# Mutations in a nanobody designed against a Coxiellaceae NifU-like protein

Target, a NifU-like protein from Coxiellaceae: MNYSKEVLDCFFSVRHSGVLMREHSQIKRGEIGTRDQGYVCKLHVRYELDEIKEAKFQAYGSVLAISACEYVCRWLENKTFKDAKKLTAIHICEKLNLSACETYVALIIERLCKKTLKD

Starting nanobody (VHH), the binder: EVQLVESGGGLVQAGGSLRLSCAASGSISEIFLMRWYRQAPGKQRELVASIISGGETLYVDSVKGRFTISRDNAENTLYLQMNSLKPEDTAVYYCWDKRFSDNGKDYWGQGTQVTVSS

Folding the sequences together gives this model.
Amino acid sequence: MNYSKEVLDCFFSVRHSGVLMREHSQIKRGEIGTRDQGYVCKLHVRYELDEIKEAKFQAYGSVLAISACEYVCRWLENKTFKDAKKLTAIHICEKLNLSACETYVALIIERLCKKTLKD
Amino acid sequence: EVQLVESGGGLVQAGGSLRLSCAASGSISEIFLMRWYRQAPGKQRELVASIISGGETLYVDSVKGRFTISRDNAENTLYLQMNSLKPEDTAVYYCWDKRFSDNGKDYWGQGTQVTVSS
Repeated sequence: MNYSKEVLDCFFSVRHSGVLMREHSQIKRGEIGTRDQGYVCKLHVRYELDEIKEAKFQAYGSVLAISACEYVCRWLENKTFKDAKKLTAIHICEKLNLSACETYVALIIERLCKKTLKD
Repeated sequence: EVQLVESGGGLVQAGGSLRLSCAASGSISEIFLMRWYRQAPGKQRELVASIISGGETLYVDSVKGRFTISRDNAENTLYLQMNSLKPEDTAVYYCWDKRFSDNGKDYWGQGTQVTVSS
């Protein structure tokens, strides 16, 4: 399988993996998938007022899932919730230069972000 | 504390084979990404191969077809099978992993020397 260089850049330079465990900090968390389904993706955001200050992910399953989560964490930092909620699967597909058979991961990660950011 | 311990390095003639091992401590459920890196004298450390928790592998072009990364989940051990070795493969080889619960921290082994003679 030939991944785009944008996918490989995120995969080889993962720096947002982990969890957010700050006590008394405002943190939102979301999760999608199960190990039985072959993937699990979790997203953690720490915010102050309405601005995302730190984003972390945990991912199991595929190169694409890890890369998409890493990209999304990079993109979310320093966004307001209003702007972060504008993230779409189309945005993810374009930024990672995903092929047609790879677009399913963008839909999964868009849904993860919407679950994590909901009030 | 997490420990990664490499073994299996040594001196081999060009065209030969070696199998590197990396024994990983800690909870296997926390490891989602493992890699081999190498560093030749005077050069920067470079990626060789990756394996993710779901089993997919990726290789740099210079080792594709010659090296195989694998993982034994029951033994919590990462392997690198190196075939058709060339003098340019001479390096210290390092095991590396990334875990879910450690806030982005990388774990490195101490390295094992591989020397390929002409």

The site joined the target's helical residues F11, F12, V63 and I66 to a strand carrying Q58, A59 and Y60 and to nearby loops. Initially, binder CDR2 lay against the hydrophobic helical patch, flanked by CDR1 and framework L47, while CDR3 reached target S17, Q58 and A59. Numbering is sequential along each chain, not by an antibody scheme.

Nothing was measured in a lab; all structures and effects were computed. Each mutant was made from, and compared with, the best design so far.

Mutant 1. G54N+L58V changed two CDR2 residues: G54 grazed target Y60 and G61, and L58 packed against target Y3, F11, F12 and V63. Predicted affinity rose, and both mutations were kept. N54 brushed target G61 and S62, V58 retained only F11 and F12, and binder E56 stopped packing against target Y3. These contacts did not explain the gain, and neither mutation could be credited alone.

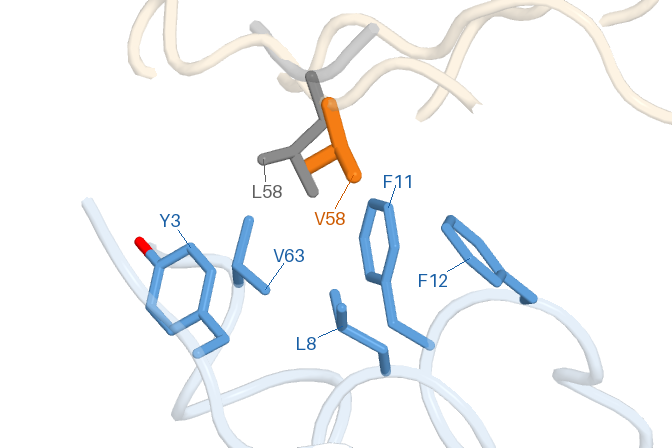
L58V, with the old side chain in gray, the new one in orange, and target Y3, L8, F11, F12 and V63 in blue. Each close-up shows one of several predicted models, with close polar atoms joined by dashes; the text counts only contacts that most of the models share.

Mutant 2. F32Y added a hydroxyl to a CDR1 ring that rested on target I66. The modelled interaction got weaker. Y32 hydrogen-bonded to target S17 and packed against A59 instead, so the polar contact may not have repaid the hydrophobic one it replaced.

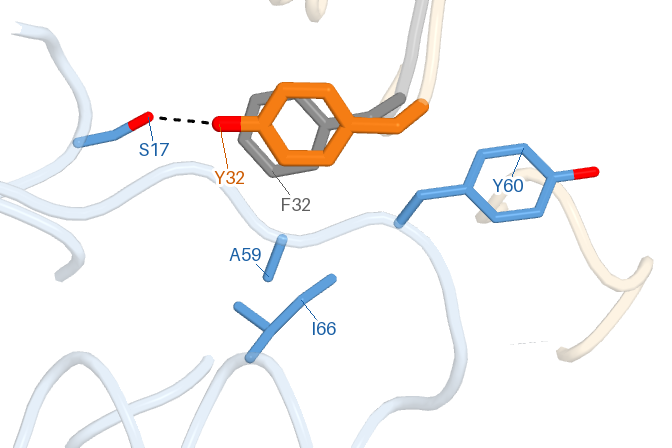
F32Y with target S17, A59, Y60 and I66.

Mutant 3. S50D replaced a small CDR2 residue lying against target F11. Predicted affinity fell sharply. The binder could not be placed with confidence, plausibly because burying a carboxylate against an aromatic ring is costly.

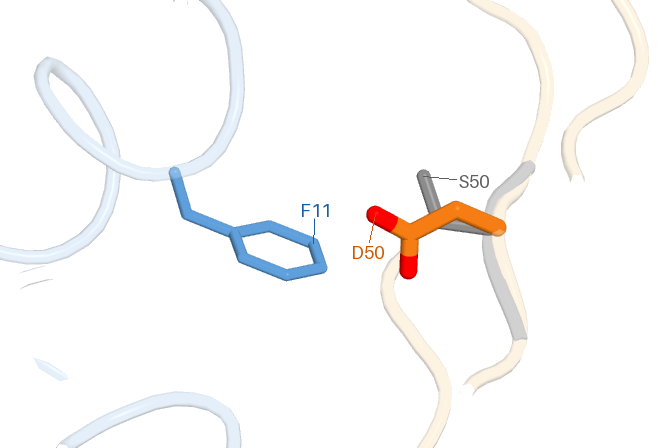
S50D beside target F11, with the mutant laid onto the earlier design's pose.

Mutant 4. E56F replaced a CDR2 glutamate that hydrogen-bonded to target Y3 and the V63 backbone and packed against S62 and V63. The modelled interaction became much weaker, with no reliable binding arrangement. A phenyl ring can form neither hydrogen bond, which probably accounted for the loss.

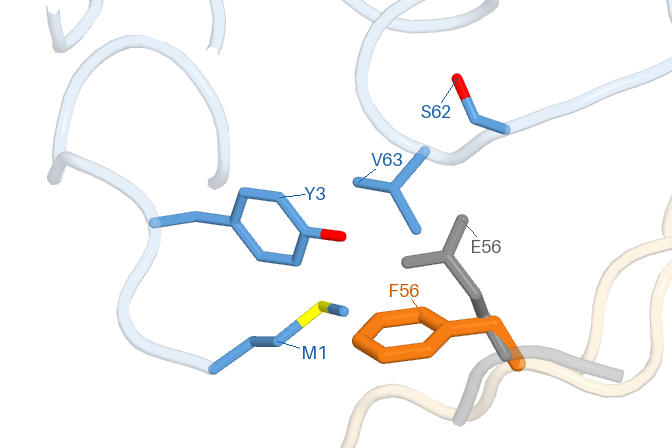
E56F with target M1, Y3, S62 and V63.

Mutant 5. V58Y enlarged the CDR2 residue sitting on target F11 and F12. A large drop in predicted affinity followed, and the binder's placement became uncertain. This spot had accommodated leucine and valine, but a rigid tyrosine ring was probably too bulky.

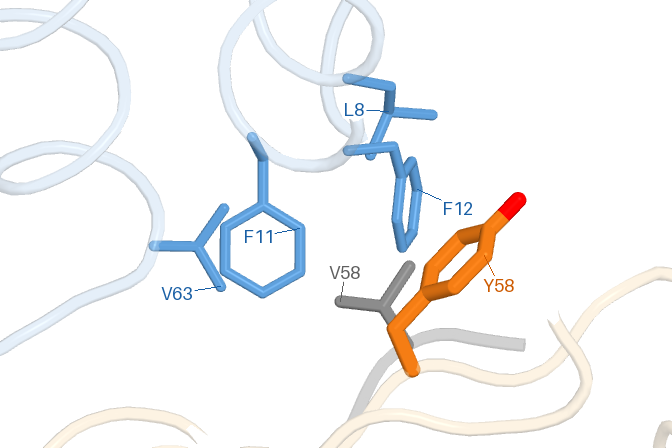
V58Y with target L8, F11, F12 and V63.

Mutant 6. N103L altered a CDR3 residue that packed against target V19 and hydrogen-bonded to its backbone. Predicted affinity fell. L103 only skimmed target S17, G18 and V19, suggesting that a hydrophobic side chain found little to bury itself against there.

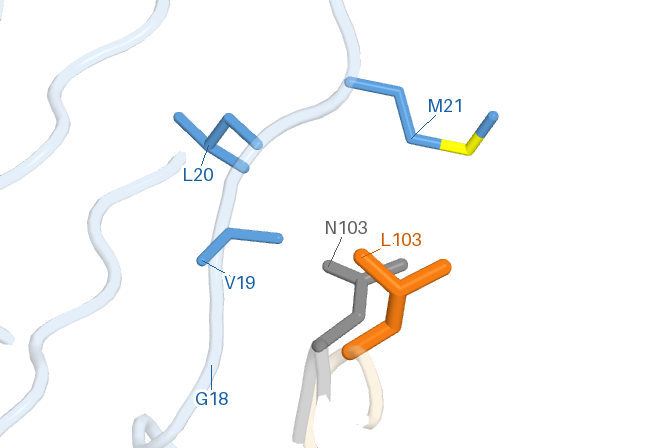
N103L with target G18, V19, L20 and M21.

Mutant 7. N103D put an acid in place of the same asparagine, bonded to the target V19 backbone. The modelled interaction got stronger, and the mutation was carried forward. D103 made only slight contact with V19, so the contacts did not account for the gain. Both replacements lost the hydrogen bond, implying that it was dispensable and that polarity or charge mattered more.

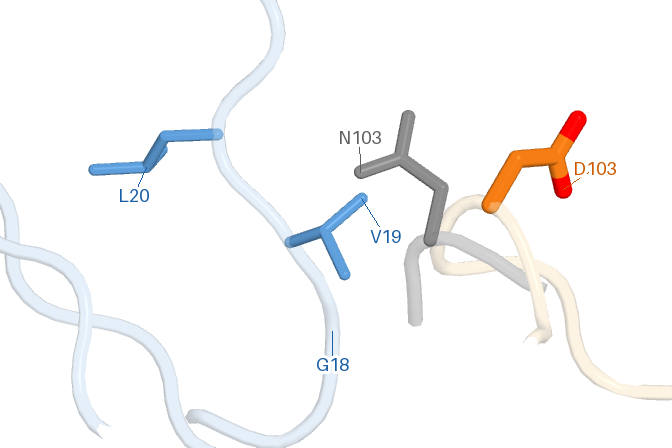
N103D with target G18, V19 and L20.

Mutant 8. K98S+S101Q changed CDR3, where K98 lay against target S17 and S101 grazed target Q58. Predicted affinity fell steeply. S98 hardly reached S17, Q101 had no consistent partner, and binder F100 lost its packing on target Y60. The loop may have shifted, but the two mutations' effects could not be separated.

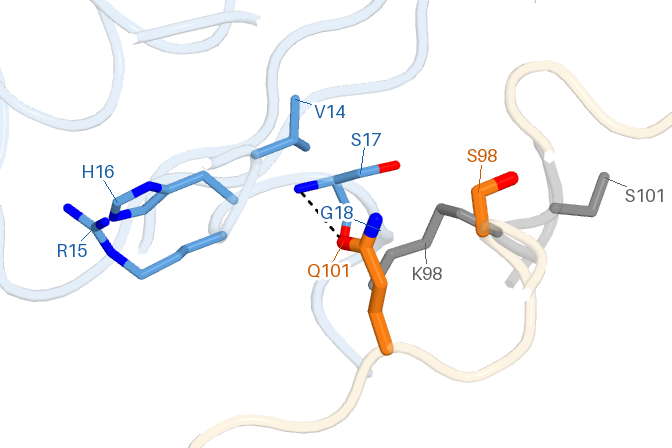
K98S+S101Q with target V14, R15, H16, S17 and G18, the old binder laid onto the new pose.

Mutant 9. K98A shortened the lysine resting on target S17. Predicted affinity was essentially unchanged, and K98 was retained. A98 brushed target S17 and G18. Binder F32 gained packing on target F57 and Q58, and the binder E30 backbone bonded to target Y60, while binder S53, E56 and F100 lost contacts with target Y60, V63 and V40, respectively. The lysine thus seemed dispensable, so its removal alone was unlikely to explain mutant 8.

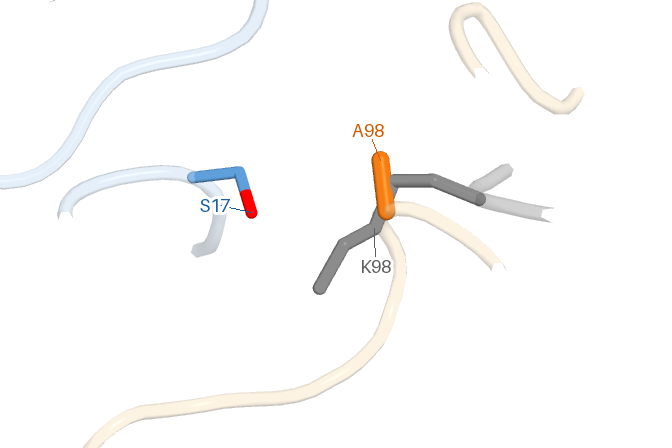
K98A beside target S17.

Mutant 10. D102R reversed the charge of a CDR3 residue in marginal contact with target V19. The modelled interaction weakened. R102 touched V19 just as lightly, leaving no evident reason in the contacts.

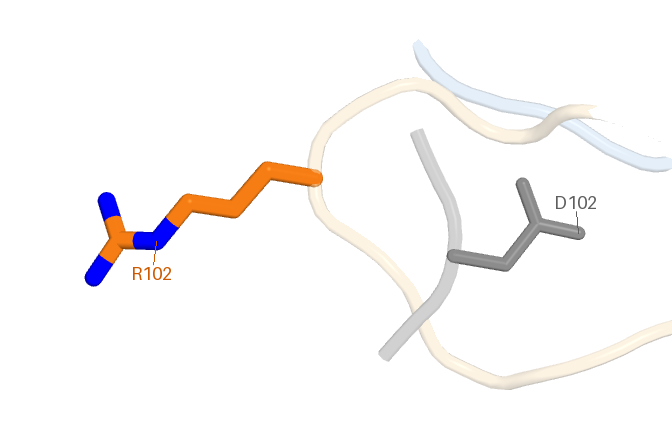
D102R, with the old binder laid onto the new pose and no target residue close enough to draw.

Mutant 11. I52V+D102R paired that reversal beside target V19 with the trimming of a CDR2 isoleucine packed against target F11, S62 and V63. Predicted affinity rose, and both mutations were kept. V52 held those contacts and added target I66, while R102 grazed target V19 and M21. Binder N54 gained a backbone-to-backbone hydrogen bond with target G61, binder F32 reached target Q58, and the binder S29 backbone bonded to target R35. Since D102R alone had been unfavorable, the gain pointed to I52V, perhaps because the smaller side chain let CDR2 settle closer.

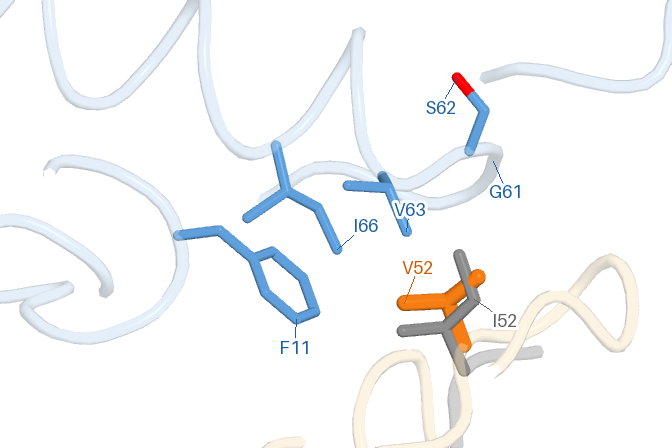
I52V with target F11, G61, S62, V63 and I66.

Mutant 12. T57V swapped a hydroxyl for a methyl group at a CDR2 position with no persistent target contact. The modelled interaction stayed about the same, and T57 remained. V57 also stayed off the interface, which probably explained the indifference.

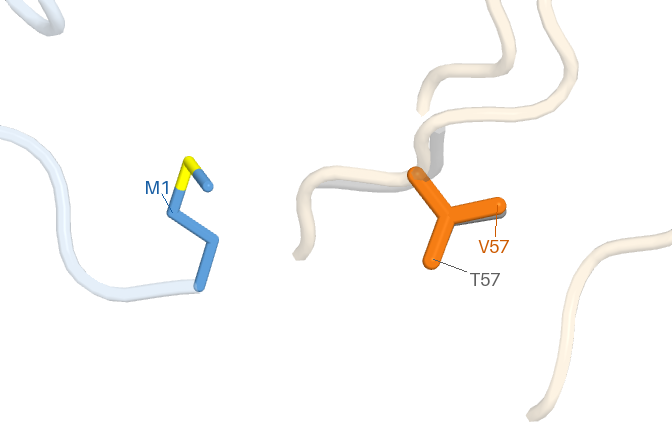
T57V near target M1.

Mutant 13. E56F+G104E replaced the CDR2 glutamate bonded to target Y3 and V63, along with a CDR3 glycine that skimmed target G18, V19 and Q58. Predicted affinity dropped sharply, and no dependable pose emerged. E56F alone had done the same in mutant 4, so it was the likely cause, and G104E could not be judged.

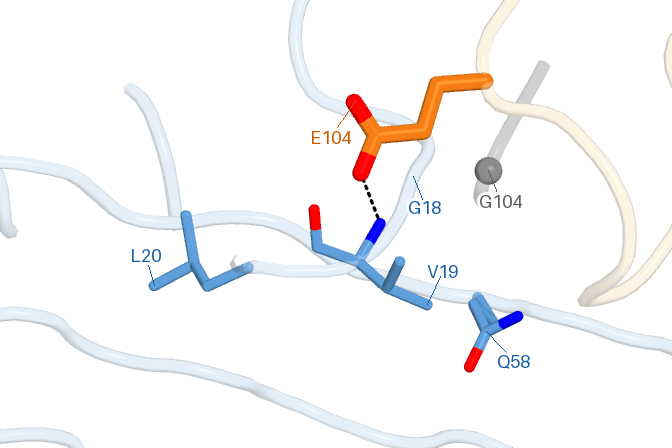
G104E with target G18, V19, L20 and Q58.

Mutant 14. L33V+K98F changed a CDR1 leucine on target F11 and the CDR3 lysine, which by now hydrogen-bonded to both the side chain and backbone of target S17. The modelled interaction got far weaker. V33 lost F11 and only brushed target I66, and F98 lay against target S17 and G18 without hydrogen bonds. Binder S29, E56 and V58 also lost contacts with target R35, S62 and V63, respectively. Poorer coverage of F11 or the added ring's bulk could have been responsible, but neither was tested alone.

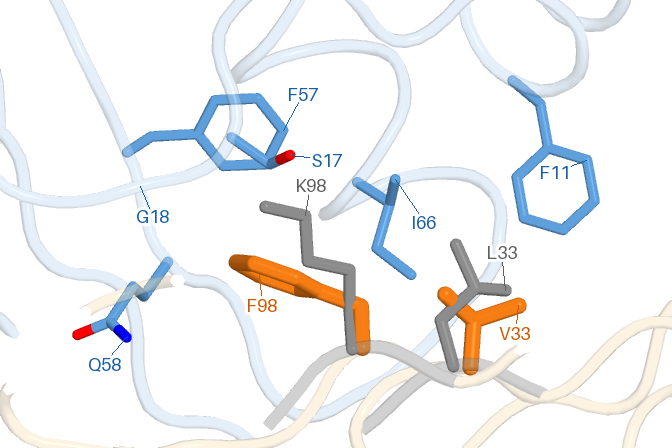
L33V+K98F with target F11, S17, G18, F57, Q58 and I66.

Mutant 15. V58L+R102S restored leucine where V58 now touched target Y3, F11, F12 and V63, and shortened the arginine grazing target V19 and M21. Predicted affinity held roughly level, and the pair was not kept. L58 additionally reached target M1 and L8, S102 remained peripheral, and binder E56 lost its packing on target S62. The wider hydrophobic contact brought no net benefit in this combination.

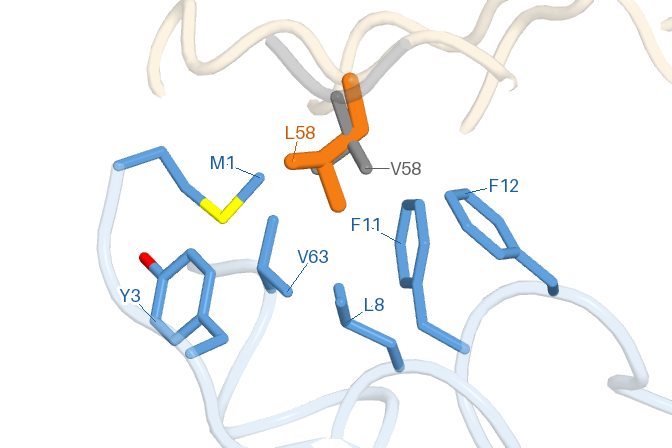
V58L with target M1, Y3, L8, F11, F12 and V63.

Mutant 16. I31P replaced a CDR1 isoleucine in light contact with target Y60. The modelled interaction got stronger, and the mutation was kept. P31 had no lasting target contact, and the backbones of binder S29 and S101 lost hydrogen bonds to target R35 and Q58, respectively. The contacts did not explain the gain, though proline may have stiffened CDR1 in a suitable shape.

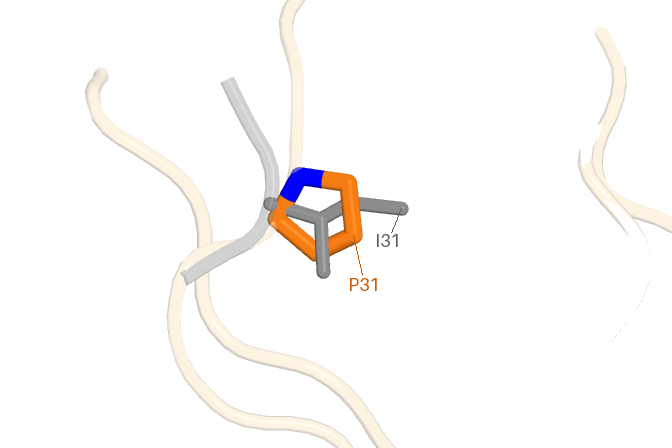
I31P, with no target residue close enough to draw.

Mutant 16 was the best design overall, carrying I31P+I52V+G54N+L58V+D102R+N103D. Its interface was confidently modelled, and its predicted affinity was far above that of the start.

Final nanobody: EVQLVESGGGLVQAGGSLRLSCAASGSISEPFLMRWYRQAPGKQRELVASIVSNGETVYVDSVKGRFTISRDNAENTLYLQMNSLKPEDTAVYYCWDKRFSRDGKDYWGQGTQVTVSS

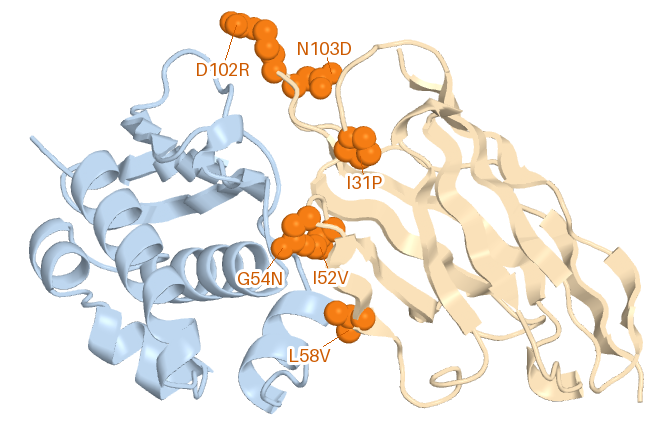
The final complex, with the target in pale blue, the binder in pale orange and the side chains that differ from the start as orange spheres.

Against this target, the predictions favored compact side chains over the patch formed by F11, F12, V63 and I66. The binder covered it with L33, L47, a small uncharged S50, V52 (preferred to isoleucine) and valine or leucine at 58. Beside the patch, they favored an acceptor such as binder E56 for hydrogen bonds to target Y3 and the V63 backbone.

In the final model, binder F32 and F100 lay against target Q58 to Y60, while binder S53 and N54 bonded to the target G61 backbone. Binder R35 bonded to the target F11 backbone, and binder E30 formed a salt bridge with target R35. At the edges, the predictions favored proline at binder position 31 and aspartate at 103, and tolerated valine at 57 and alanine at 98. They argued against an acid at 50, phenylalanine at 56, tyrosine at 32 or 58, leucine at 103, and the pairs K98S+S101Q and L33V+K98F.